Minibinder design against Rhodobacterales FliS

FliS is a bacterial chaperone for flagellin, and the target here comes from Rhodobacterales. The site is a mostly helical surface that mixes nonpolar and charged side chains. The binder has 94 residues.

Target sequence: MNVAFARRLYRRTENATAPPVEDPHQIVLTTLSELETALRSLEDAQAHGARYPEASVSRSLTAIYILQSSLDFEQGEDIAANLFRLYEFCRQQVLRAFRGDHDAELGQARTTIGEIASAWREIGPQVRAGGE

Starting binder: EEEEEIEELEEELEELLKEFEKKYGKKIADYYGDMIKKRLKEAKEARKEDPDYPPGLIKMELKAALKLLKALLEGDAAKKLFKIFKDLFDEDDQ

Every statement about binding rests on a prediction, and all structures and outcomes are computed rather than measured. Each mutant is compared with the parent, the best design up to that point, and all swaps are in the binder.

Swapping tyrosine 32 to phenylalanine and methionine 60 to threonine gives a large predicted loss, with no reliable complex. In the parent, Tyr32 touches the target's Ser69, and Met60 lies against its Glu54, Val57 and Phe98. Short, polar threonine may cover that patch poorly.

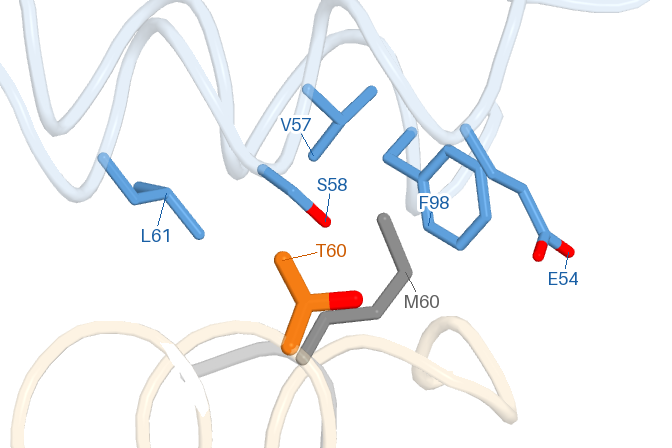
Methionine 60 to threonine on the parent's pose, near target Glu54, Val57 and Phe98, with the old side chain gray, the new one orange and target residues blue. In every panel, a dashed line is a polar contact in that particular model; the text follows the consensus of the predictions, so the two can differ.

Lysine 67 to alanine with leucine 72 to methionine improves predicted binding, and this mutant becomes the parent. Position 67 gives up most of its contact with target Thr62, while Met72 just reaches target Ser69. The binder shifts, bringing its Leu81 onto target Ser70 and its Phe82 onto Ser69 and Ser70. That extra packing may explain the gain.

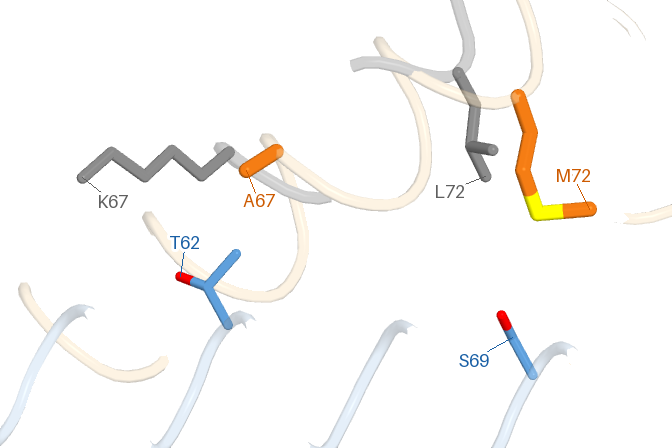
Lysine 67 to alanine and leucine 72 to methionine, with target Thr62 and Ser69.

The mutant with glutamate 61 to lysine and alanine 77 to phenylalanine ranks far lower and cannot be placed with confidence. Glu61 forms a salt bridge with target Arg91 and touches Leu95, so lysine would probably replace attraction with repulsion. Ala77 has no stable contact to lose.

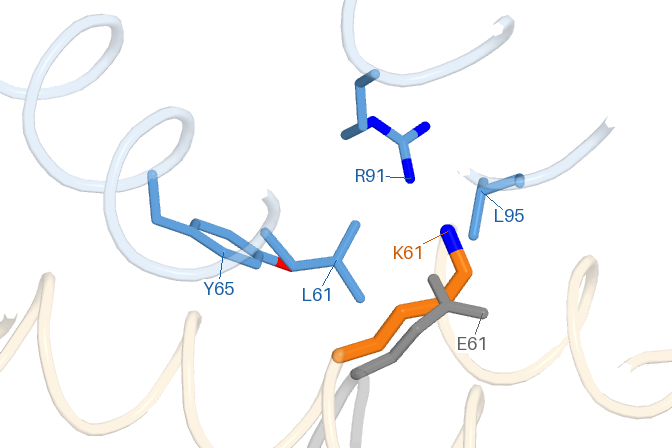
Glutamate 61 to lysine on the parent's pose, near target Arg91 and Leu95.

Leucine 68 to isoleucine plus phenylalanine 89 to methionine is strongly disfavored by the calculation. Ile68 keeps target Tyr65 and Ile66 but loses Ser69, and position 89 moves from target Ile79 to Glu34. The binder's Ala64, Leu81 and Phe82 also lose contacts. Isoleucine branches closer to the backbone, which may unsettle the fit.

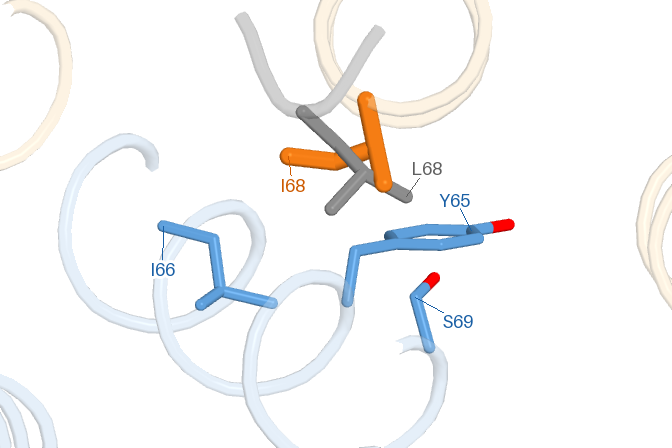
Leucine 68 to isoleucine, with target Tyr65, Ile66 and Ser69.

Changing arginine 39 to lysine and lysine 86 to leucine is predicted to weaken binding greatly, leaving the pose uncertain. Despite the like charge of target Arg91 beside it, Arg39 packs against that residue and Tyr65, hydrogen bonds to Gln68 and pairs with Glu88. Lysine keeps the charge but lacks the flat, forked tip that probably serves these partners together. The parent's Lys86 touches target Gln75.

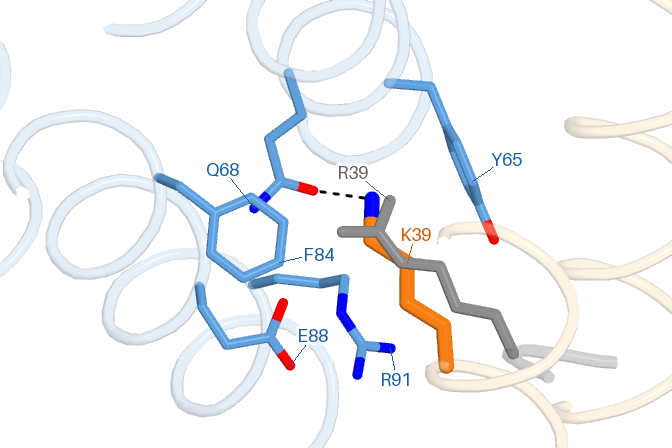
Arginine 39 to lysine, with target Tyr65, Gln68, Glu88 and Arg91.

With methionine 60 to phenylalanine and alanine 77 to proline, predicted binding is sharply reduced and no dependable model emerges. Flexible Met60 fits against target Val57 and Phe98, where a rigid ring may not. Proline could also disturb the binder's fourth helix.

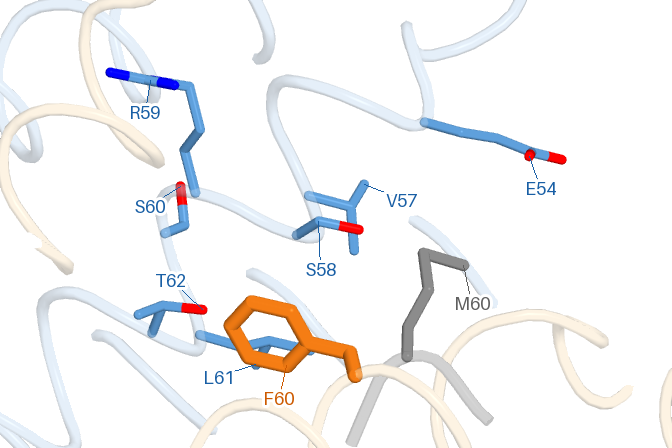
Methionine 60 to phenylalanine on the parent's pose, near target Val57, Ser58 and Leu61.

Arginine 39 to histidine, paired with aspartate 50 to asparagine, brings a large predicted loss and an unresolved pose. Histidine, like lysine, is unlikely to reproduce arginine's contacts with target Gln68 and Glu88. Neutral asparagine cannot keep Asp50's salt bridge to target Arg99.

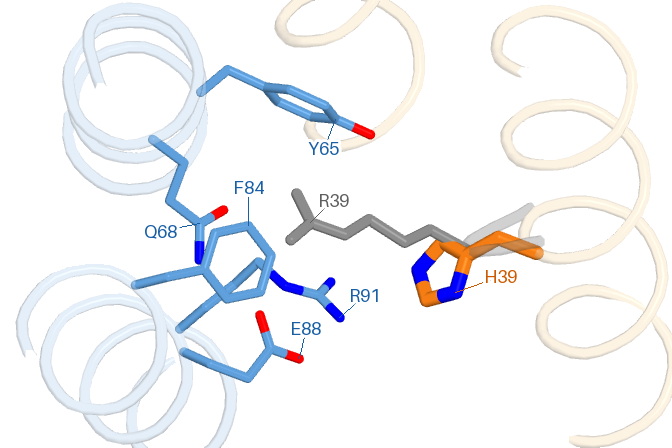
Arginine 39 to histidine on the parent's pose, near target Gln68, Glu88 and Arg91.

Alanine 64 to glutamine with phenylalanine 82 to lysine ranks much lower, without a trustworthy complex. Ala64 sits against target Leu61, Thr62 and Tyr65, probably with no room for glutamine. Lysine also puts a charge where Phe82 covers target Ser69, Ser70 and Leu71.

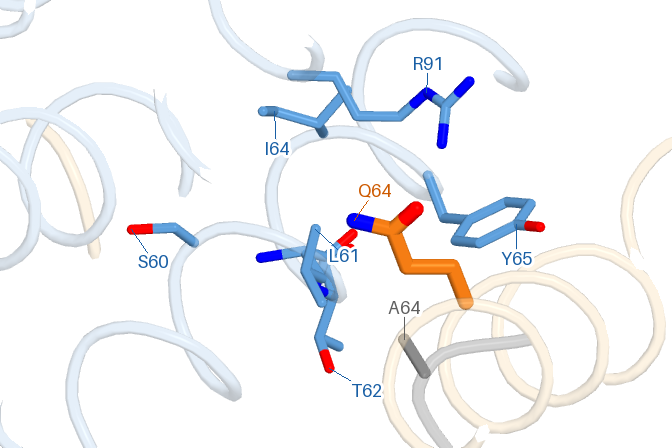
Alanine 64 to glutamine on the parent's pose, near target Leu61, Thr62 and Tyr65.

Methionine 35 to tryptophan and alanine 78 to serine yield a predicted gain, and both are carried forward. Met35 touches target Tyr65 and Phe84, and the broader tryptophan adds Gln68 and Ser69. Position 78 makes no lasting contact either way, so the ring is the likelier cause, though it is not tested alone. As the binder shifts, its Lys27 loses a salt bridge to target Glu74, and its Leu81 and Phe82 leave target Ser70 and Ser69, respectively.

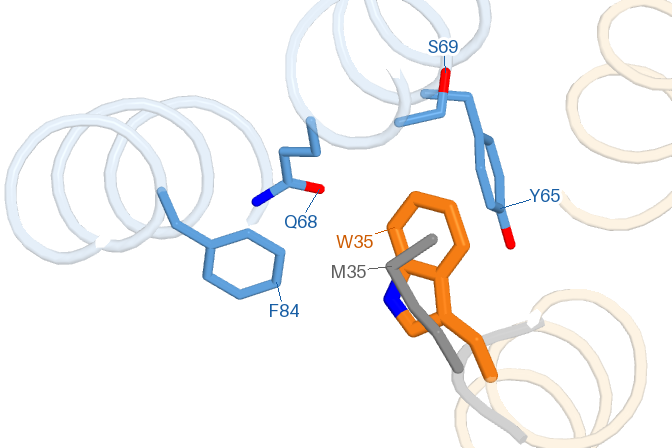
Methionine 35 to tryptophan, with target Tyr65, Gln68, Ser69 and Phe84.

The pairing of proline 54 to valine and glutamate 91 to methionine is heavily disfavored by the calculation, which finds no convincing pose. Pro54 rests on target Phe98 and Arg99, and its ring may hold the binder's loop in shape. The binder's Glu91 has no regular partner.

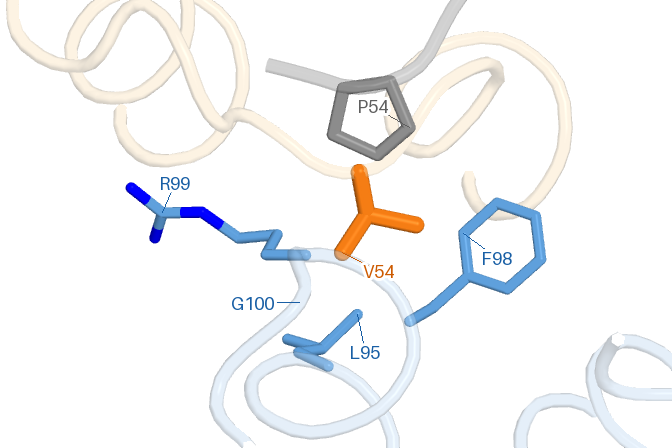
Proline 54 to valine on the parent's pose, near target Phe98 and Arg99.

Tyrosine 32 to phenylalanine, now with aspartate 50 to glutamate, greatly reduces predicted binding. Phe32 still touches target Ser69 but lacks the hydroxyl that bonds to its backbone in this parent. Glu50 keeps the salt bridge to target Arg99, though the pose moves. Both mutants carrying Phe32 fare poorly, suggesting that the hydroxyl matters, but the longer acid could contribute here.

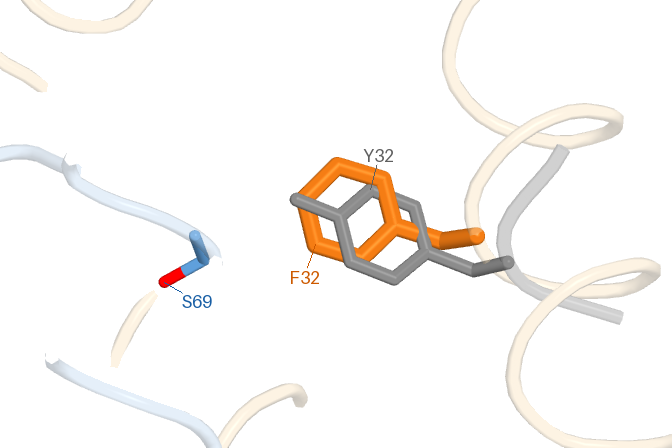
Tyrosine 32 to phenylalanine, with target Ser69.

A large predicted loss follows leucine 57 to methionine and lysine 83 to glycine, and the binder's placement becomes doubtful. Leu57 nestles against target Leu95, Phe98 and Arg99, which unbranched methionine may fill less well. Lys83 has no consistent target contact, but glycine could loosen its helix.

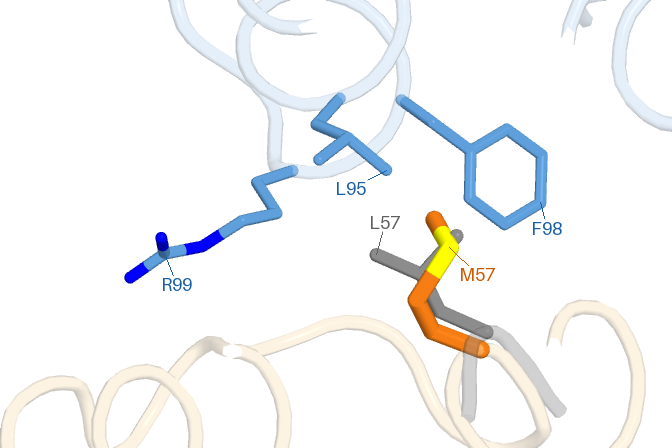
Leucine 57 to methionine on the parent's pose, near target Leu95, Phe98 and Arg99.

Alanine 77 to serine together with phenylalanine 89 to proline is predicted to strengthen binding, making this the new parent. Neither old residue holds a steady contact. In the shifted pose, Ser77 grazes target Ile27 and Pro89 grazes target Ala55. Such light contacts do not explain the gain.

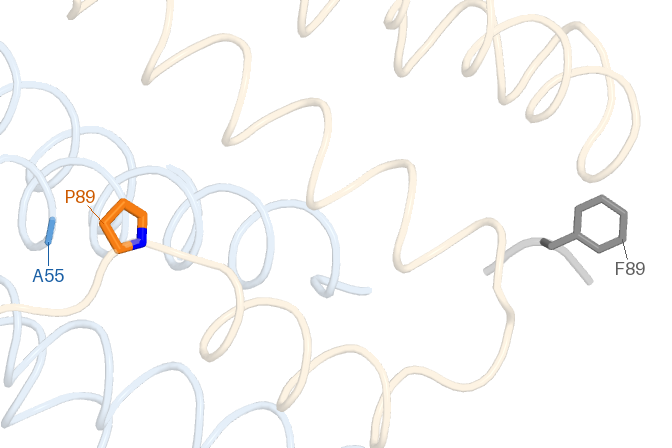
Phenylalanine 89 to proline near target Ala55, with the old binder laid onto the new pose.

Swapping alanine 65 to serine and phenylalanine 85 to valine ranks far lower, with no credible pose. The binder's Ala65 packs against target Tyr65, where a hydroxyl may be unwelcome. Phe85 spans target Glu34, Ala63 and Ile66 and makes a backbone hydrogen bond to Arg59. Valine is probably too small to cover that surface.

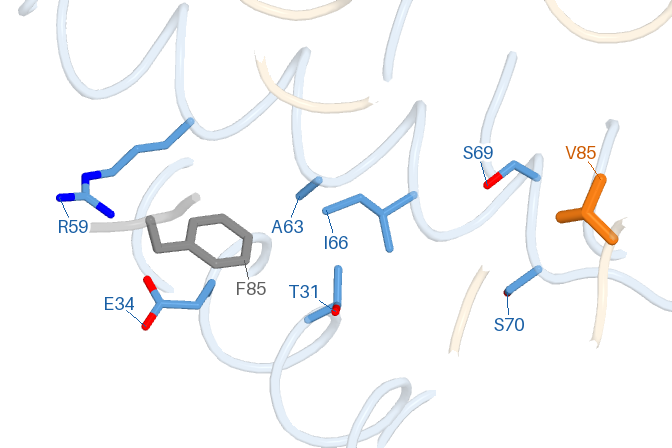
Phenylalanine 85 to valine on the parent's pose, near target Glu34, Arg59, Ala63 and Ile66.

Glutamate 1 to serine and tyrosine 31 to lysine leave predicted binding essentially unchanged, so the parent stays. The pose shifts, but neither position has a persistent target contact before or after.

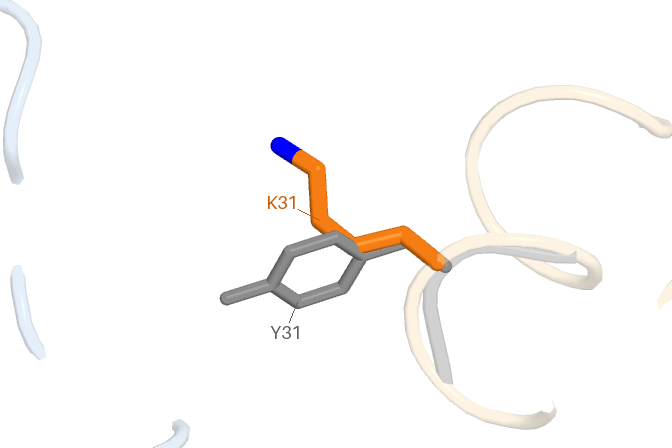
Tyrosine 31 to lysine, with no target residue close enough to be drawn.

Glutamate 42 to glutamine with lysine 86 to phenylalanine is disfavored by the calculation. Position 42 loses a faint contact with target Arg91. Phe86 gains target Thr31 and Glu34, and as the binder moves, its Phe82 and Phe85 pick up target Thr30 and Thr62, respectively. The added contacts do not account for the lower rank.

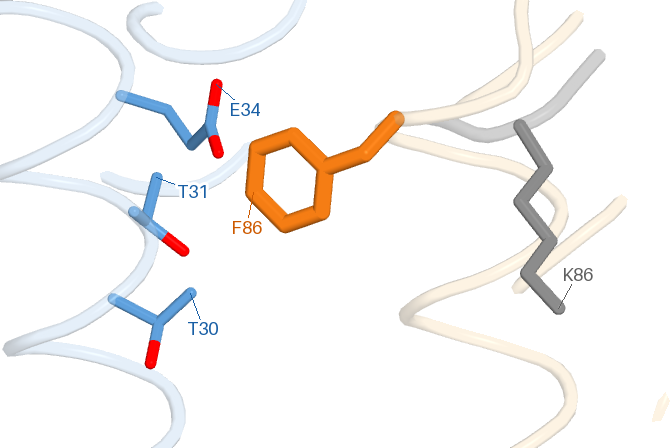
Lysine 86 to phenylalanine near target Thr30, Thr31 and Glu34, with the old binder laid onto the new pose.

Glutamate 42 to glutamine, this time with leucine 81 to alanine, ranks about level with the parent and is not kept. Gln42 still brushes target Arg91. Leu81's packing on target Ile27 gives way to light contacts with Ile27, Thr31 and Ile66. Gln42 therefore seems tolerable, which points tentatively to Phe86 in the previous loss.

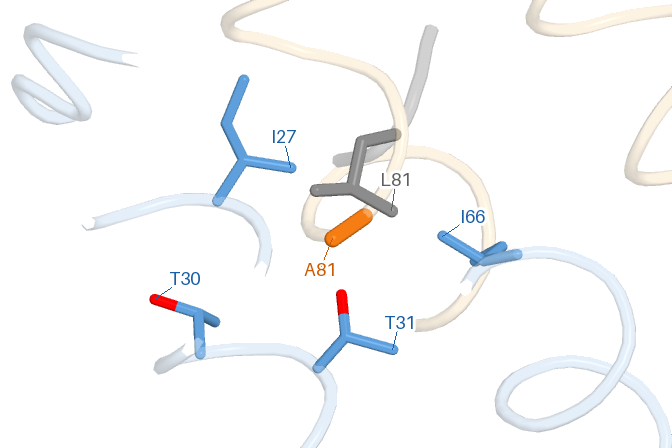
Leucine 81 to alanine, with target Ile27, Thr31 and Ile66.

The best design carries Trp35, Ala67, Met72, Ser77, Ser78 and Pro89. It ranks far higher than the start, and its interface is predicted with confidence.

Final binder: EEEEEIEELEEELEELLKEFEKKYGKKIADYYGDWIKKRLKEAKEARKEDPDYPPGLIKMELKAALALLKAMLEGDSSKKLFKIFKDLPDEDDQ

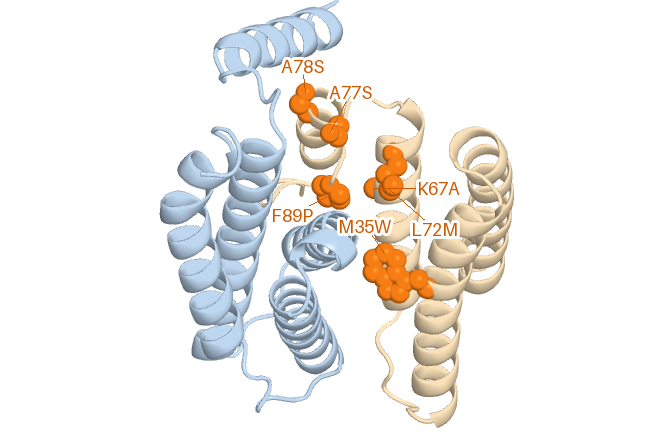
The final complex, with the target pale blue, the binder pale orange and side chains that differ from the start as orange spheres.

The predictions favor close packing around target Tyr65, using small alanines at binder positions 64 and 65, Ile36, Leu68 and a broad ring at 35. Binder Pro54, Leu57 and Met60 cover the patch around target Phe98, while Phe85 supplies an aromatic ring against target Ala63 and Ile66. The favored polar pairings are binder Arg39 with target Gln68 and Glu88, binder Glu61 with target Arg91, and binder Asp50 with target Arg99, along with a tyrosine at binder position 32 beside target Ser69.

Because the swaps come in pairs, these individual preferences are inferences. The calculations argue against removing or reversing those charges, crowding position 64, shrinking position 85, and assuming that a similar side chain will do at a closely fitted position.